# Side-chain mutations in a minibinder against a Paenibacillus phage tail assembly chaperone

The starting design was a 71-residue helical minibinder, modelled against the phage tail assembly chaperone protein (TAC) from Paenibacillus. All structures and effects on binding described here were computational predictions, not measurements.

Target sequence: MEIKLKVEGKDTTFTQGFISGLMFRRTLEIQKKFDGKIDETTLDAMVDYVVDLFDKQFNRDTFYRGVDARVLLPTITNCINEVVNGASDAVGTDPDAPNV

Starting binder sequence: SKERKDIALFLLKLMLASLKEKVKQKGGKEKKFKKPIEKLEKMVEDFEKNPDDEELYKYVKREIEKVYNAV

Folding the sequences together gives this model.
């Protein structure tokens, strides 16, 4: 999985090839706290989740400064979707089944 | 598994929340997308009542993406 951030004016690509069981559990924790609204607290928690997903290769401040505001939420949503799909692939061998 | 279904519902709800924010940021688009968003809300509710329905999940996810791209 990859994420592109603008760091000091330059497009920088960060990669993560390993999705830990801890991160899957963190996805469940975010899910339980989500009330259908995106406020500052919820957004910060989701960004911290993405930072941890990439092994802190960047921090919260770098993420917020480097992501285009118009795609901030789609960027986070895509990361969550890849964690969910990756966990399904690790457990099963059915590539044609939807991950939920 | 129950965990996967809970996460699937969460993903649909998050995608819907993201759509609402996109419409809000575009300014003047709220009236145009009010009815499409209400329809999507009912589809997510239908999935919540039938979380074993993988075909419904795919359908609802695809419908949210269509509206999102139209904004």

The binder lay with helix 1 across a largely helical surface of TAC. Near its start, binder E3 and R4 met target L28 and S88, respectively. Binder I7, F10, L11 and L14 covered a stretch that included target F24, F34, M46, I80, N81 and V84. Further along, binder A17 touched target I38, and binder S18 and E21 touched target L73. From helix 3, binder Y68 reached target P74.

## The periphery and the start of helix 1

The first design carried K20E, at a helix 1 lysine with no lasting target contact. It was predicted to be harmless, but offered no gain and was not kept. The glutamate also stayed clear of TAC, which probably explained why reversing the charge mattered little.

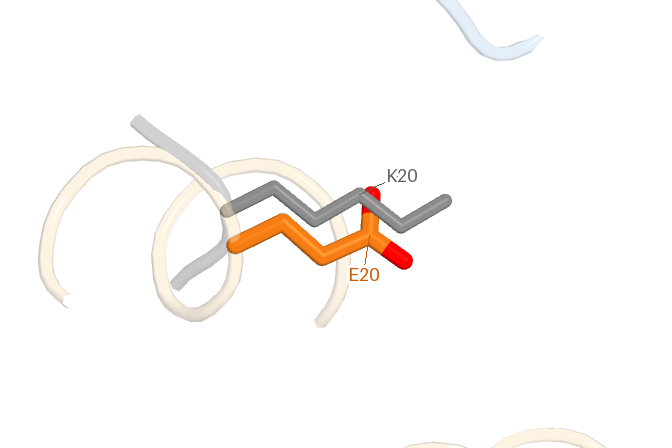
Binder K20E, with the old side chain gray and the new one orange; target residues, blue in close-ups, are too distant to appear. Only one of the repeated predictions is pictured each time, with dashes for its possible hydrogen bonds; the text goes by what most predictions agree on, which may be fewer bonds.

E54V replaced a helix 3 glutamate that likewise had no regular partner on the target. The predicted effect was neutral, and the starting design was retained. The binder shifted its pose, but the valine found no stable contact.

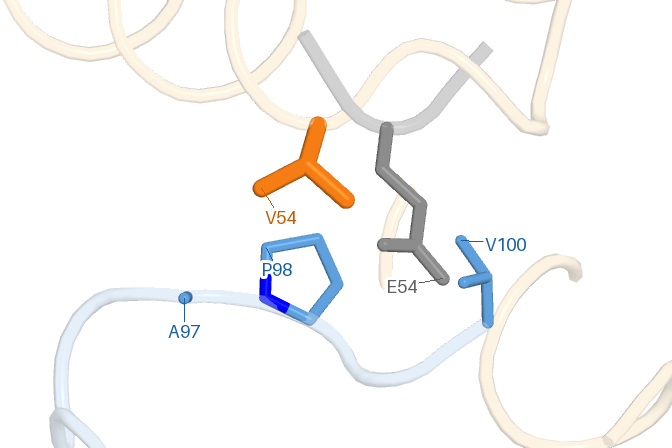
Binder E54V with target A97, P98 and V100.

The next design combined E3I and A8F. Binder E3 had rested on target L28, while A8 had no consistent contact. The pair was predicted to be harmless and was not adopted. The isoleucine touched target F24 and L28, and the phenylalanine reached target V84, so added nonpolar contact did not necessarily mean a better design.

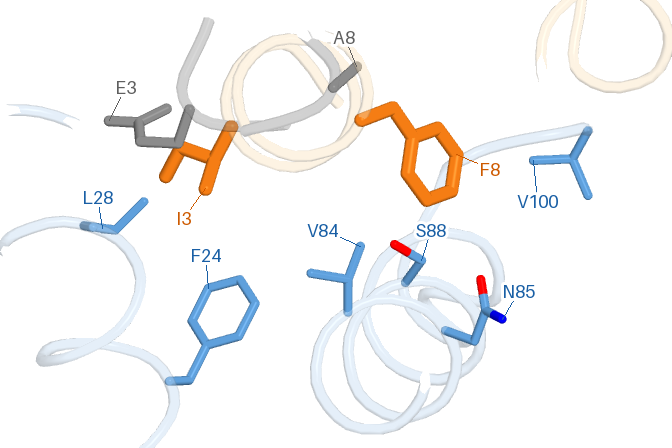
Binder E3I and A8F with target F24, L28, V84 and neighbouring residues.

K5A shortened a helix 1 lysine that did not engage TAC. It was predicted to make no appreciable difference and was set aside. The alanine was equally uninvolved, consistent with a position outside the interface.

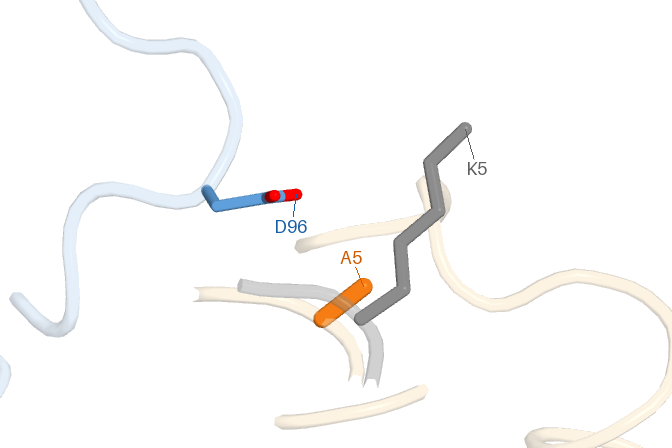
Binder K5A with target D96.

## The patch around target F24 and L28

I7L altered a helix 1 isoleucine that sat against target F24, T27, L28 and V84. The mutation was predicted to be helpful and became part of the best design so far. Leucine preserved those contacts and added target Q31. It branches one carbon further from the backbone than isoleucine, which may have suited both the helix and this mostly nonpolar patch.

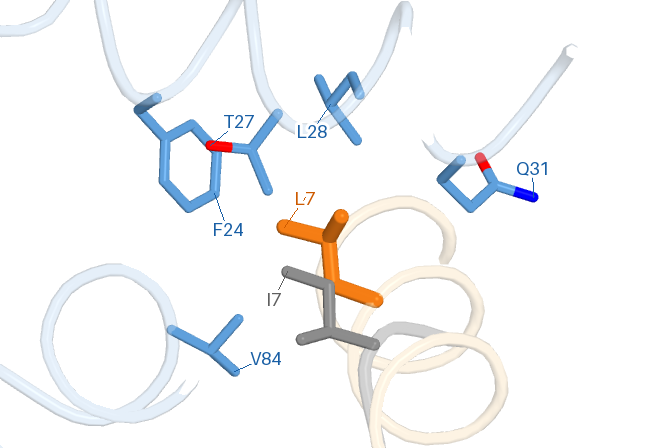
Binder I7L with target F24, T27, L28, Q31 and V84.

On that background, E3L and K13M replaced residues lying against target L28 and F34, respectively. Together they were predicted to be harmful and were discarded. The binder could not be placed reliably, leaving no contacts to explain the loss or assign it to either mutation.

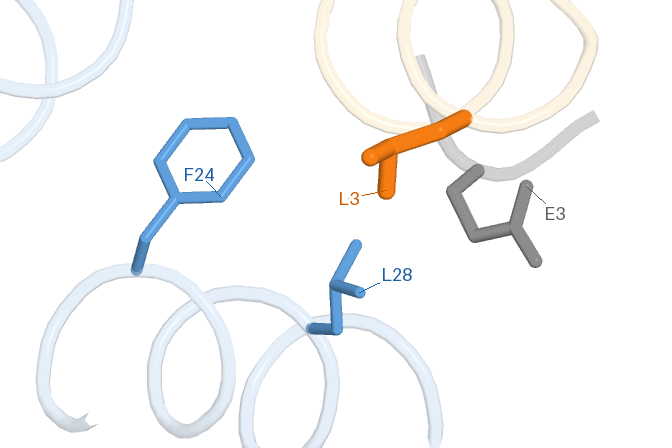
Binder E3L with target F24 and L28.

L7E put glutamate in place of the leucine that touched target F24, T27, L28, Q31 and V84. It was predicted to be strongly harmful, and L7 stayed. No dependable bound arrangement emerged. Both isoleucine and leucine had been accommodated here, so the cost of burying a charge was a likely cause.

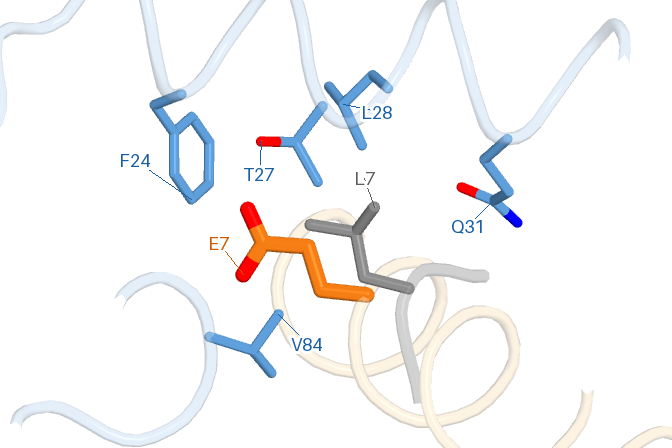
Binder L7E with target F24, T27, L28, Q31 and V84.

Another design paired L7E, in that same patch, with F10R, at a phenylalanine that contacted target I30, Q31, F34 and I80. This too was predicted to be very harmful and was rejected. Its binding mode was uncertain. Because L7E alone had caused a large loss, the contribution of the arginine could not be judged.

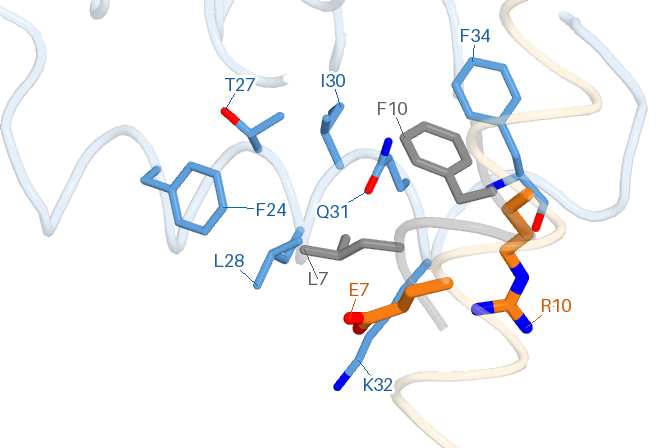
Binder L7E and F10R with target residues including F24, L28, I30, Q31 and F34.

## The surface near target I38 and L73, and the helix 3 flank

S18D and Q25R were introduced together in helix 1, where S18 lay against target L73 and Q25 only grazed target A69. The combination was predicted to be harmless and was not carried forward. The aspartate kept the L73 contact and hydrogen-bonded to target T77, while the arginine bonded to the backbone of target R70. These bonds may only have repaid the cost of displacing water.

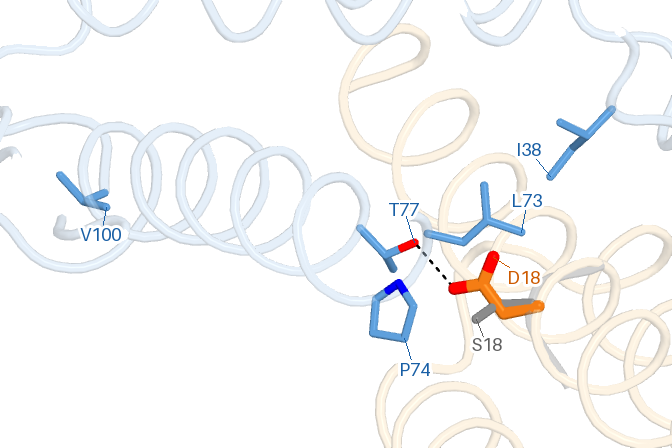
Binder S18D with target I38, L73, P74, T77 and V100.

A17I enlarged a helix 1 alanine that touched target I38. Predicted to be helpful, it joined I7L in the best design so far. The isoleucine spanned target F34, I38 and L73, plausibly covering nonpolar surface beyond the reach of a methyl group. Binder S18 also gained contact with target P74 and a hydrogen bond to target T77, and binder Q25 met target R70. Binder L14 and E21 lost their respective contacts with target T77 and L73.

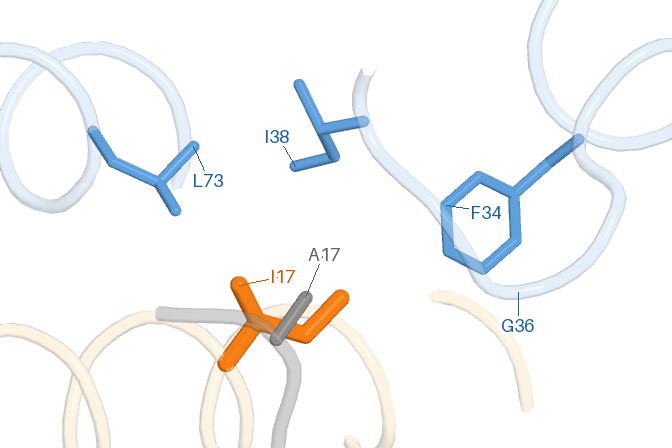
Binder A17I with target F34, G36, I38 and L73.

In helix 3, K61A removed a lysine that brushed target N81 and N85. The prediction was essentially unchanged, and the lysine was retained. The alanine had no persistent partner. Binder V84-facing contacts grew as L11 reached that target residue, while the links from binder S18 to target T77 and binder Q25 to target R70 disappeared, with no evident net cost.

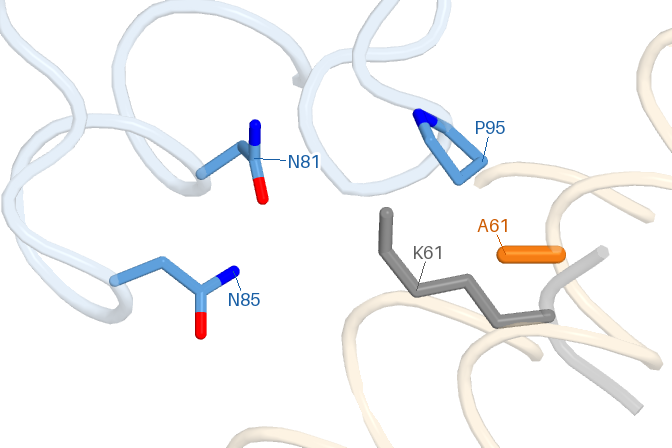
Binder K61A with target N81, N85 and P95.

I17L exchanged the isoleucine on target F34, I38 and L73 for its isomer. This was predicted to be harmless, and I17 remained. Leucine still covered F34 and I38 of the target, which apparently sufficed, although it missed L73 and binder Y57 lost a hydrogen bond to target N85.

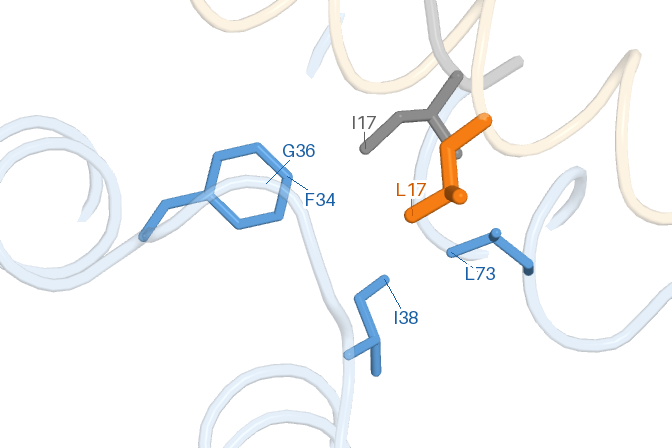
Binder I17L with target F34, G36, I38 and L73.

## The centre, between target F34 and N81

F10T and L14V reduced two side chains a helical turn apart. Binder F10 had contacted target I30, Q31, F34, M46 and I80, and binder L14 had shared F34 and M46. The design was predicted to be severely harmful and was dropped. It yielded no trustworthy pose. Loss of central hydrophobic bulk was a plausible cause, though neither mutation was tested alone.

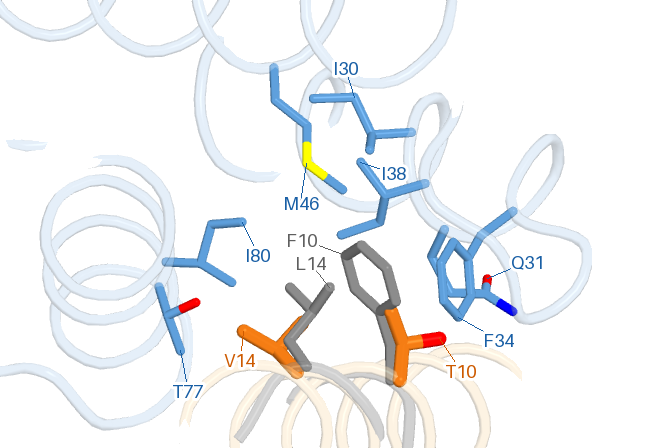
Binder F10T and L14V, superimposed on the earlier design's pose, with target residues including I30, F34, M46 and I80.

L11V shortened a helix 1 leucine that rested on target N81. It was predicted to be helpful and was carried forward with I7L and A17I. The valine touched target N81 and V84. Binder L14 traded target M46 for T77 and I80, and binder I17 left target L73. The more compact side chain may have let the helix settle more comfortably.

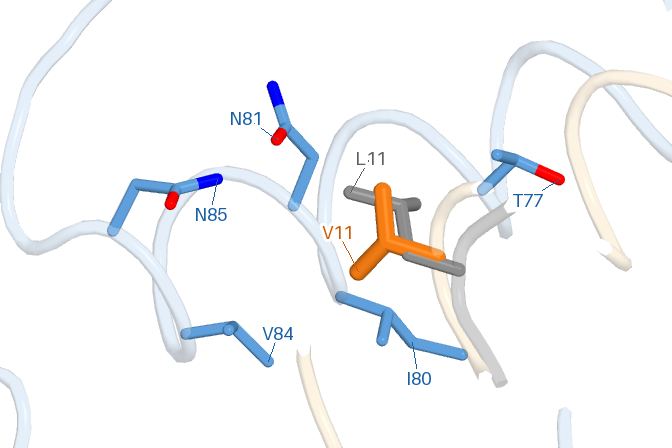
Binder L11V with target T77, I80, N81, V84 and N85.

I17E introduced an acid where isoleucine lay on target F34 and I38. The mutation was predicted to be harmful and was not kept. Glutamate retained only the I38 contact. With leucine matching isoleucine and alanine falling short, this site appeared to prefer a sizeable nonpolar residue that could reach target F34.

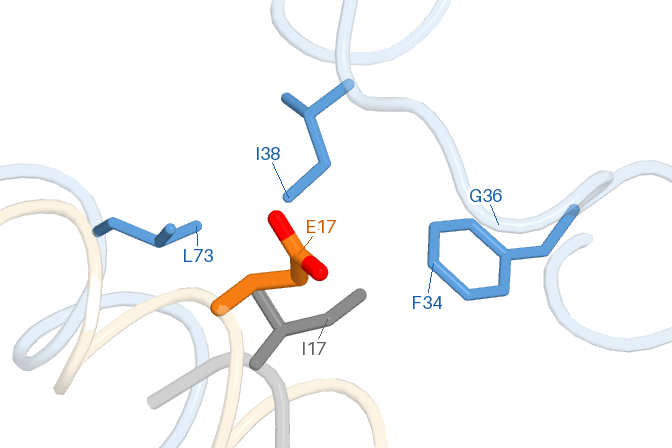
Binder I17E with target F34, G36, I38 and L73.

V11Y placed an aromatic ring where valine met target N81 and V84. It was predicted to be highly harmful, so V11 stayed. The tyrosine contacted target T77 and N81 but not V84. Binder L14 moved from target T77 to M46, binder Y57 came against target N85, and binder K61 lost a hydrogen bond to target N81. Tyrosine was probably too bulky, in keeping with the advantage of valine over leucine.

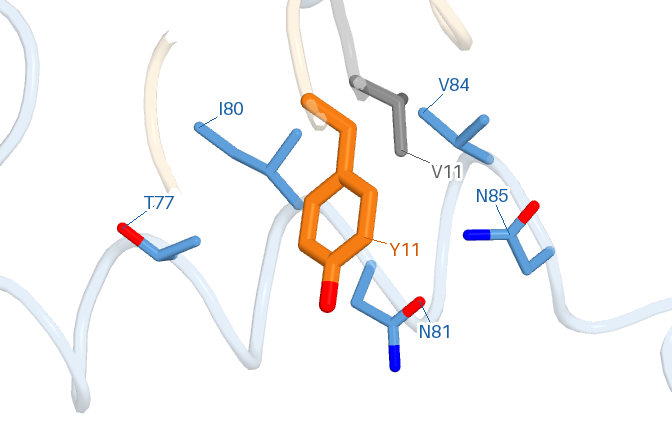
Binder V11Y with target T77, I80, N81, V84 and N85.

## The surroundings of target T77

M15H replaced a helix 1 methionine in marginal contact with target T77 and N99. It was predicted to be harmless and left the best design so far unchanged. Histidine made firmer contact with target T77, without apparent benefit.

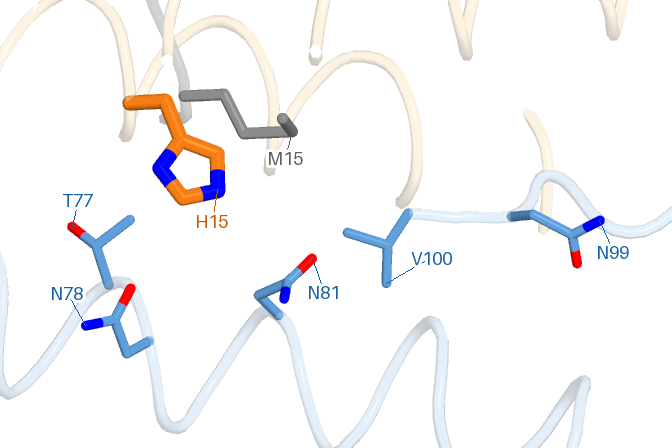
Binder M15H with target T77, N78, N81, N99 and V100.

A8N and S18N came together. Binder A8 had skimmed target V84, while binder S18 had touched target P74 and hydrogen-bonded to target T77. The pair was predicted to be helpful, and both were retained. Binder N8 only grazed target V84 and N85. Binder N18 kept the serine's interactions, added contacts with target L73 and V100, and bonded to the V100 backbone, while binder L14 lost target I80. The bridging amide at position 18 offered a possible explanation, but no design separated the two mutations.

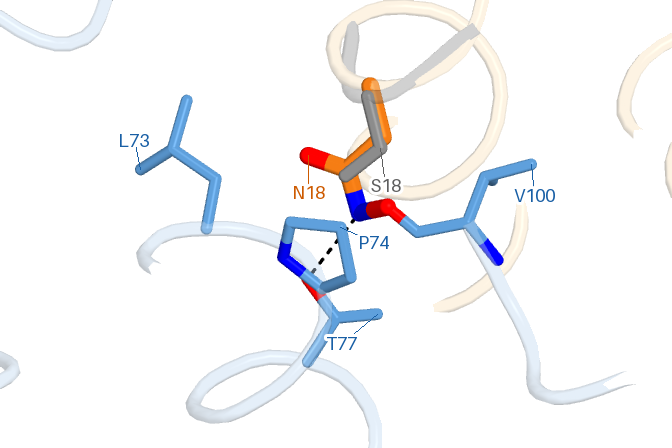
Binder S18N with target L73, P74, T77 and V100.

L14F enlarged a helix 1 leucine whose steady partner was now target F34. The mutation was predicted to be strongly harmful and was rejected. The ring touched target I38, M46, I76, T77 and I80 but no longer F34, and binder I17 lost target I38. Despite its wider reach, phenylalanine may have disturbed the neighbouring packing.

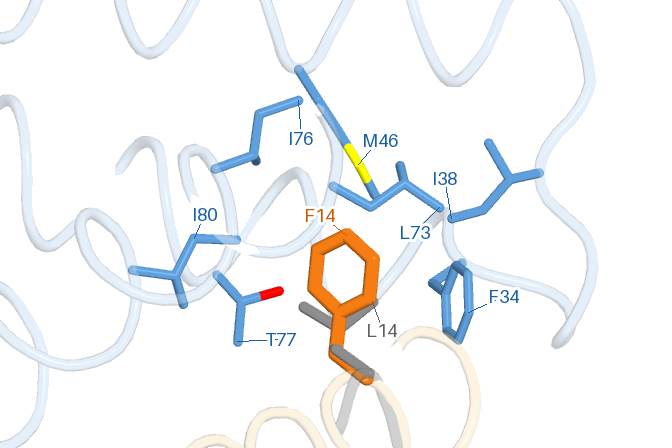
Binder L14F with target F34, I38, M46, L73, I76, T77 and I80.

## The interface as a whole

The best design overall carried I7L, A8N, L11V, A17I and S18N. It was predicted to be far better than the starting design, and its interface was modelled with confidence.

Final binder sequence: SKERKDLNLFVLKLMLINLKEKVKQKGGKEKKFKKPIEKLEKMVEDFEKNPDDEELYKYVKREIEKVYNAV

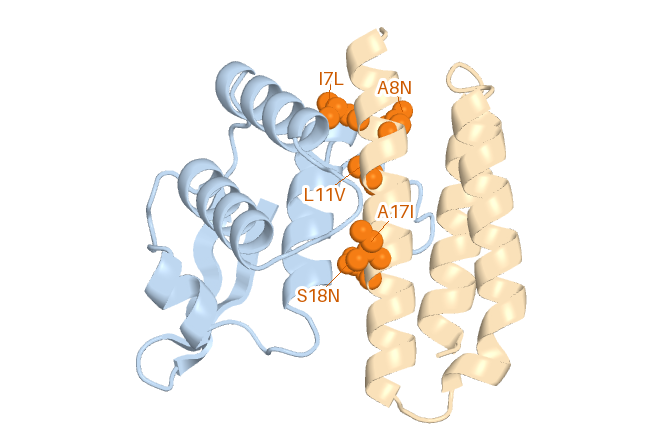
The final complex, with the target pale blue, the binder pale orange and side chains that differ from the start as orange spheres.

The predictions favored a closely fitted nonpolar face on binder helix 1. Position 7 did best with leucine against target F24, T27, L28, Q31 and V84, and position 11 with a compact valine beside target N81 and V84. Position 17 suited isoleucine or leucine over target F34 and I38. Binder F10 and L14 occupied the centre around target F34, and every design that altered them fared much worse, although F10 was never changed alone.

Polar groups bordered this face. Asparagine at binder position 18, favored in combination with N8, linked target T77 to the V100 backbone. Binder R4, Y57 and K61 formed modelled hydrogen bonds to the target's V84 backbone, N85 and N81, respectively, whereas single mutations at outlying binder positions 5, 20 and 54 achieved little. The predictions argued against glutamate at binder positions 7 and 17, aromatic bulk at 11 and 14, and shrinking 10 and 14 together.